The binder covered a mostly helical surface of a MarR family transcriptional regulator from Absicoccus, where exposed hydrophobic side chains lay among small polar and charged ones. It was a 65-residue minibinder with three helices. Structures and effects alike came from calculation, not from experiment.

Target: MNEREMFDALYLAKRIWELQPELPSGLSSGSIHILDCIDQLKTKKSVVYVSDISNFLELPRPGITKVIRQLAQMGYIKKIADAKDHRMVQVELTPNGQAVVQKYVTDYFQTIEKKLSNVSETSIHQMAQTIEQIYQVLCKGEK

Starting binder: SMSISDIMRLASRLAFREAFRIAREENGGNDEDSVAGAANIDDEEWAAFSLLHFLKLLAERAREQ

Structure prediction before any mutation:
């Protein structure tokens, strides 16, 4: 096996993954995925609460509440007090929040998926299995 | 029957949880600060976590076939 070719390929894979589009000022990759979480939940629920996001991500509600407040201040989320229980806060994406999810998540992932359609699914799966095997061999004894 | 896009979304969710666990351990801080810290890790760390989870999920799907 040519170890140089293996490491060059792994480095290239890392570089490819890092070529994501430049994000709007003040947004991070993690924050955009919270916006995407709201979009996904909205396909399943007529109303999305902060607690739904906390449960979906399996992250503590106080932390989710803080990030939601920040995203609302930036204009990506609209918070709505629940008429039945004012301690429950409904969230919706604003048009700007919807546009960010569409451009940086939905369209971006669809573009990658379309470009990868020219690479056989079998080759992609074998690549992933080989990388996992290399990881196990090189990190023997790690959990 | 997950698409590549579905796997990428799941990988991103798992990356966020990993970033949270690290932020909590490093800070000894409360959950509020640790979730916010995870949301704001630099994009290079985010890319590394999400790629790792993406590859693990692809490998798991291949074994199920």
């Amino acid at each position: 096996m040519n170890e140089r070719e293996m490491f060059d390929a792994l480095y290239l894979a890392k570089r490819i993954w890092e070529l994501q589009p430049e994000l709007p000022s003040g947004l991070s990759s993690g924050s955009i995925h919270i916006l995407d979480c709201i979009d996904q939940l909205k396909t399943k629920k007529s109303v999305v609460y902060v607690s739904d996001i906390s449960n979906f991500l399996e992250l503590p509600r106080p932390g989710i509440t803080k990030v939601i407040r920040q995203l609302a201040q930036m204009g990506y989320i609209k918070k709505i007090a629940d008429a039945k229980d004012h301690r429950m806060v409904q969230v919706e994406l604003t048009p700007n929040g919807q546009a960010v999810v569409q451009k940086y998540v939905t369209d971006y992932f669809q573009t990658i998926e379309k470009k990868l359609s020219n690479v056989s699914e079998t080759s992609i799966h074998q690549m992933a299995q080989t990388i996992e095997q290399i990881y196990q061999v090189l990190c023997k004894g790690e959990k | 029957s997950m698409s590549i896009s579905d796997i990428m979304r799941l990988a991103s969710r798992l990356a966020f949880r990993e970033a949270f666990r690290i932020a909590r351990e490093e800070n000894g801080g409360n959950d509020e600060d640790s979730v916010a810290g995870a949301a704001n890790i630099d994009d290079e760390e985010w890319a590394a976590f999400s790629l790792l989870h993406f590859l693990k999920l692809l490998a798991e799907r291949a074994r199920e076939q």

Each mutant was built on and compared with the template, the best design up to that point. Substitutions always refer to the binder.

## Mutant 1: I7L/D31E/A36V

I7 in helix 1 had no steady target contact, while in helix 2, D31 rested on target P60 and A36 on target K66. Predicted affinity rose, and this mutant became the template. L7 stayed out of contact, E31 kept P60, and V36 reached target V67 as well as K66. Valine's extra methyl groups may have filled space there, but the three substitutions were never separated.

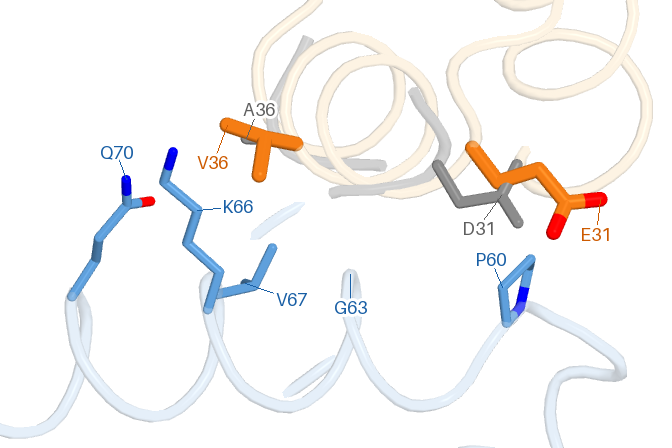
A36V and D31E near target P60, K66 and V67, with old side chains gray, new ones orange and target residues blue, as in all close-ups. In every panel, a dashed line is a polar contact in that particular model; only those that persist from model to model count as bonds in the text.

## Mutant 2: R13L

R13 in helix 1 lay against target F56 and L57. Leucine left predicted binding essentially unchanged and was not kept. It touched the same residues, suggesting that this patch used arginine's hydrocarbon stem and had little need of its charge.

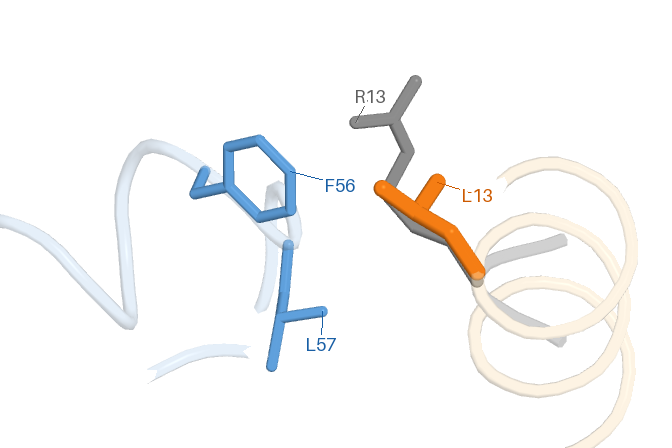
R13L beside target F56 and L57.

## Mutant 3: I4R

I4, near the start of helix 1, leaned on target E113. The substitution was computed to be unfavorable. R4 formed a salt bridge with target E121 and hydrogen bonds to the backbone of target L116 and V119, but binder M8 and S50 lost a contact and a hydrogen bond, respectively, with target W17. Exposed polar pairs compete with water and may not have repaid that disturbance.

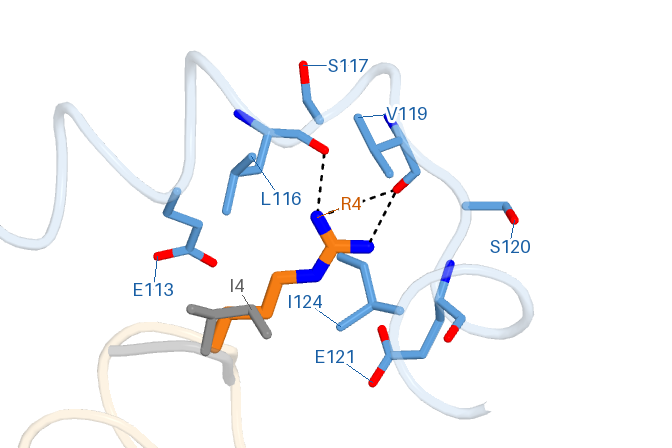
I4R with target E113, L116, V119 and E121.

## Mutant 4: L51N/L55A/Q65W

In helix 3, L51 touched target W17 and L55 touched target I131, while the terminal Q65 only brushed target H125. By the model, this mutant was less likely to bind. N51 hardly reached W17, A55 met target A128 instead of I131, and W65 merely grazed target E121. Binder M8, A47 and S50 also lost interactions with W17. Removing both leucines probably thinned the hydrophobic face, though neither was tested alone.

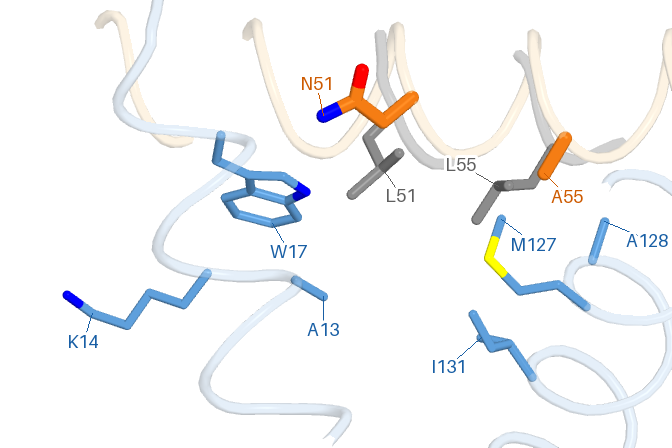
L51N and L55A facing target W17, A128 and I131.

## Mutant 5: M8F

M8 in helix 1 nestled among target W17, F109 and I112. Phenylalanine was predicted to diminish binding. The ring kept W17 and F109 but missed I112, and neighboring binder R9 lost its hold on target T106 and F109. Flexible methionine seemed to fit this cluster better than a rigid ring.

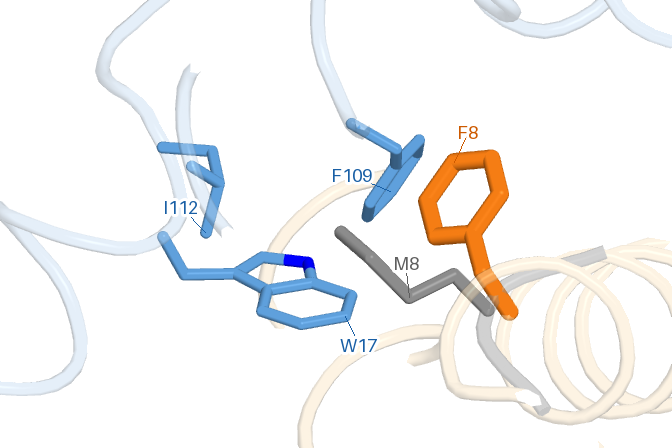
M8F among target W17, F109 and I112.

## Mutant 6: S5E/A39D/L58I

S5 touched target F109 and hydrogen-bonded to target E113. A39 bonded through its backbone to target S28 and S31 and touched V67, and L58 sat on target A128. Predicted affinity fell. D39 added hydrogen bonds to both serines and I58 added target I124, but E5 placed a negative charge next to E113, and binder N40 and D43 lost hydrogen bonds to target S28 and S29. Charge repulsion and the cost of partly burying an aspartate were both plausible causes.

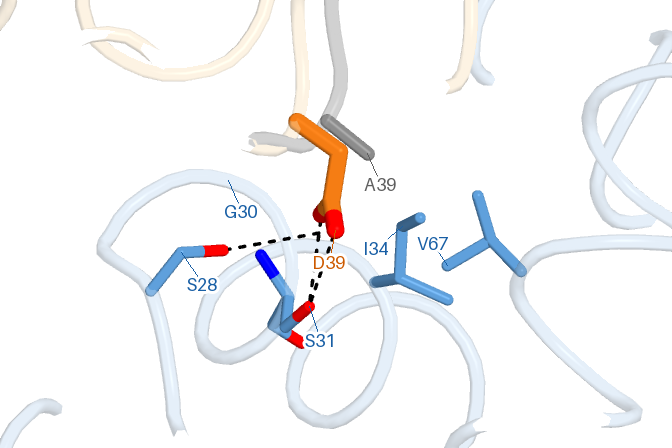
A39D beside target S28, S31 and V67.

## Mutant 7: E31V/D33W/L51F

E31 rested on target P60, D33 now only skimmed target K66, and L51 lay against target W17. The combination was computed to be strongly unfavorable. V31 kept P60, W33 settled against K66, and F51 touched target A13 as well as W17, while binder V35 slipped off target L59 and N40 lost its bond to target S28. The bulky rings may have shifted the fit, but the contacts did not explain so large a drop.

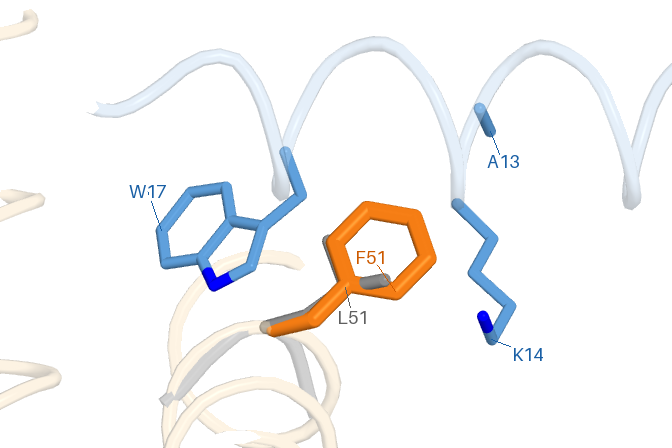
L51F with target A13, K14 and W17.

## Mutant 8: F54Q

F54 in helix 3 sat against target W17. With glutamine there, predicted affinity fell sharply. Q54 made no lasting target contact, binder M8 lost W17, and the backbone of binder A47 lost its hydrogen bond to that tryptophan. This lone substitution suggested that the phenyl ring both covered W17 and organized the binder around it, which a polar amide could not do.

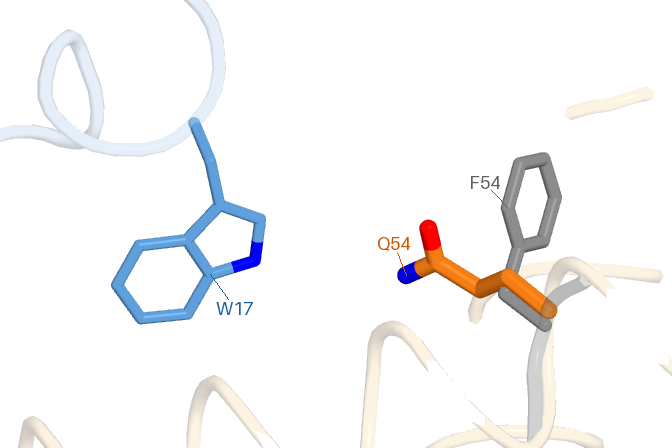
F54Q next to target W17.

## Mutant 9: V35L

V35 in helix 2 fitted against target L59, P60, G63 and I64. The model rated the leucine version less likely to bind. L35 touched the same residues, but binder F16 lost target G30 and D43 lost its bond to the backbone of target S29. Valine probably filled the site already, so the longer side chain nudged its surroundings.

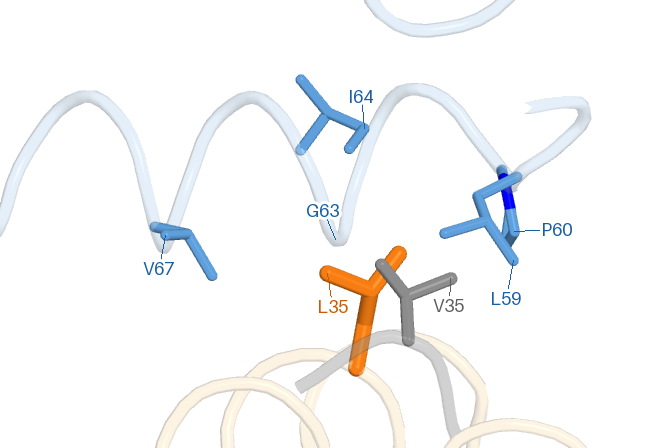
V35L against target L59, P60, G63 and I64.

## Mutant 10: F16L

F16 in helix 1 contacted target G30, I34 and L59. The substitution was predicted to boost binding, and the template was updated to include it. L16 touched only G30, yet binder E32 gained a salt bridge with target K66 and the backbone of A39 gained a hydrogen bond to target S31. The smaller side chain may have let helix 2 seat better.

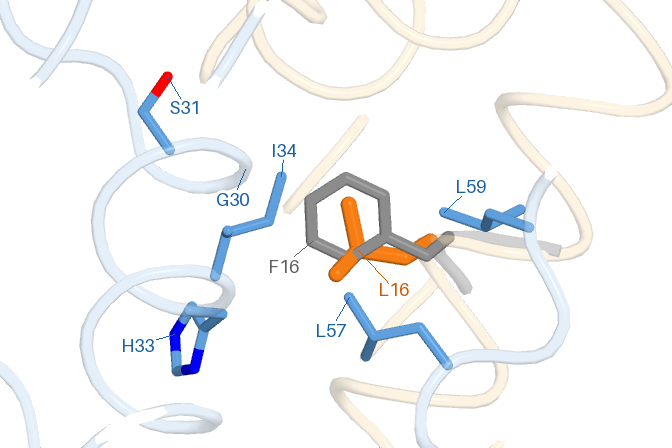
F16L near target G30, I34 and L59.

## Mutant 11: W46F/A47G/A59V

In helix 3, W46 covered target S29, G30 and H33, the backbone of A47 bonded to target W17, and A59 touched target A128 and E132. Predicted affinity held about level, so the template stayed. F46 covered the same patch and V59 added target Q129, while G47 barely met W17 and binder S50 lost its hydrogen bond to it. Either each substitution was tolerated or their effects canceled.

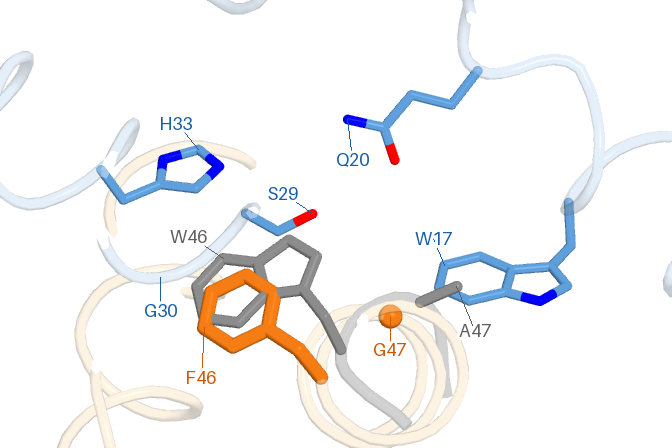
W46F and A47G with target W17, S29, G30 and H33.

## Mutant 12: R63W

R63, near the end of helix 3, formed a salt bridge with target E132. The computed effect was neutral, and the substitution was not adopted. W63 found no stable partner on the target, implying that this peripheral ion pair had contributed little.

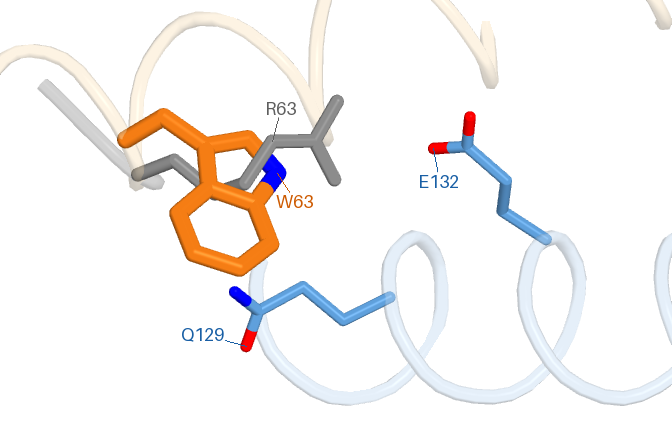
R63W near target Q129 and E132.

## Mutant 13: E32S/V36L/L55D

E32 touched target G63 and paired with K66, V36 also lay on K66, and L55 touched target I131. Together the substitutions were predicted to diminish binding. S32 touched target P62 and K66 without a salt bridge, L36 moved to target Q70, and D55 met target A128 instead of I131. As in mutant 4, which also replaced L55, binder M8, A47 and S50 lost interactions with target W17. That hinted that L55 supported the hydrophobic face, though the lost salt bridge could also have mattered.

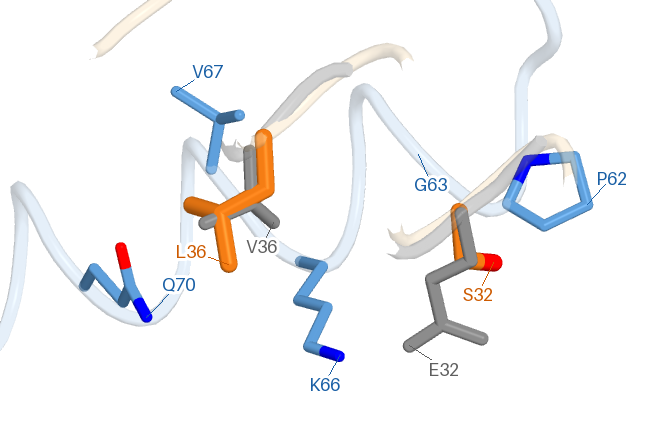
E32S and V36L around target P62, K66 and Q70.

## Mutant 14: A39H/A47M/Q65E

A39 bonded through its backbone to target S28 and S31 and touched V67. The backbone of A47 bonded to target W17, and Q65 lightly touched target E121 and H125. This mutant was far less likely to bind, by the model. H39 pressed against target S31, I34 and V67, M47 added contact with W17, and E65 brought a like charge near E121. Binder L58 and A62 came away from target A128 and Q129. Crowding at position 39 or 47, or repulsion at the tail, could have been responsible.

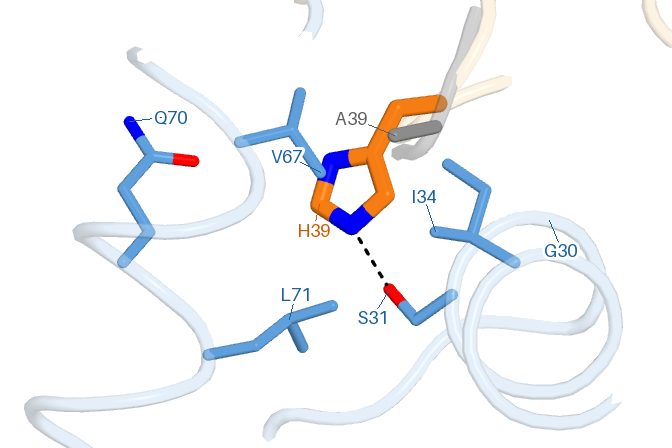
A39H among target S31, I34 and V67.

## Mutant 15: F20V/E32Y/A39M

F20 in helix 1 covered target L59 and P60, E32 paired with target K66, and A39 sat by target S28, S31 and V67. A large fall in predicted affinity followed. V20 reached only L59, Y32 traded the salt bridge for a hydrogen bond, and M39 touched target G30 and S31 without the backbone hydrogen bonds. Binder V35 also lost target L59 and I64. Every mutant that enlarged A39 had fared worse, suggesting a tight spot, although each carried other substitutions.

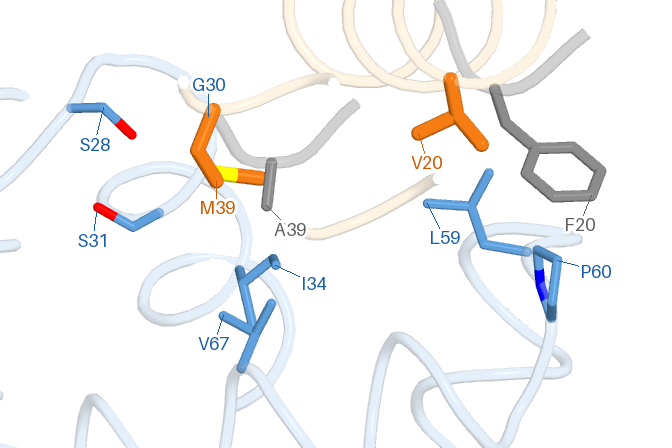
A39M and F20V with target S28, G30, S31, L59 and P60.

## Mutant 16: F20L

Here F20, the cover for target L59 and P60, was changed alone. Leucine was computed to be unfavorable. It still touched both residues, but binder R17 lost its bond to the backbone of target F56, E32 lost its salt bridge with target K66, and V35 lost L59. The broad ring, which suits a proline's face, probably steadied this region in a way that smaller aliphatic side chains could not.

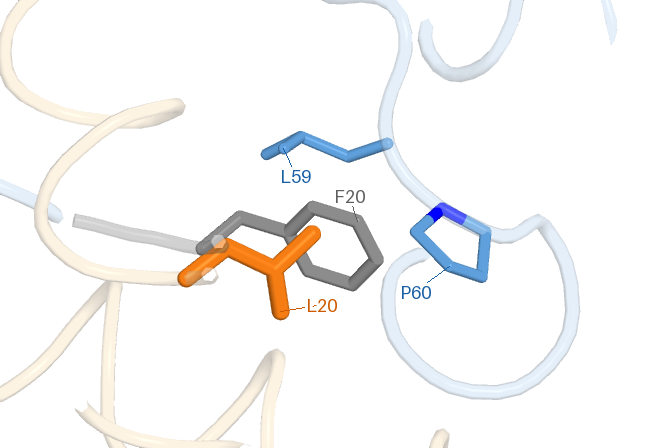
F20L over target L59 and P60.

## What the predictions favor

The best design overall was mutant 10, which carried I7L/F16L/D31E/A36V and had a far higher predicted affinity than the starting binder.

Final binder: SMSISDLMRLASRLALREAFRIAREENGGNEEDSVVGAANIDDEEWAAFSLLHFLKLLAERAREQ

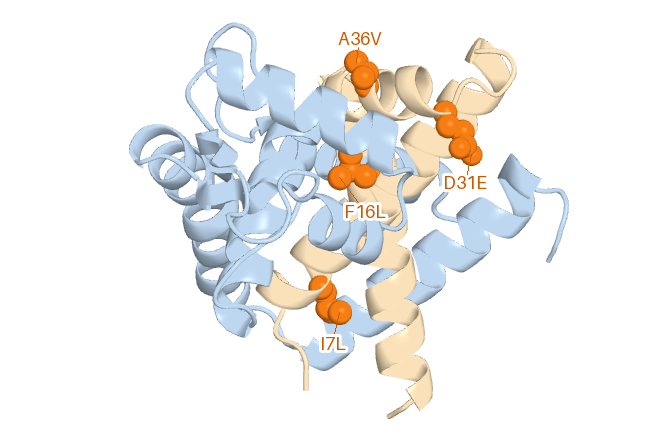
The final complex, with the target pale blue, the binder pale orange and side chains that differ from the start as orange spheres.

The predictions favored hydrophobic cover for target W17, above all from binder F54, with flexible M8 reaching across to target F109 and I112. L51 on W17 and L55 on target I131 appeared to extend that face, though they were changed only in combinations. Around target L59 and P60, the model preferred an aromatic ring at binder position 20 and compact valine at 35. Near target G30, it preferred leucine to phenylalanine at 16.

More tentatively, it favored alanine at 39 beside target S28 and S31, and glutamate at 32 with valine at 36 against target K66. Binder positions 13 and 63 did not appear to need their charges.

The changes to avoid, by these predictions, were polar residues on the hydrophobic face, extra bulk at 8, 35 and probably 39, arginine at 4, and possibly acidic residues facing target E113 or E121. Additional contacts often came with lower predicted affinity, so the model seemed to reward side chains that fitted without disturbing their neighbors.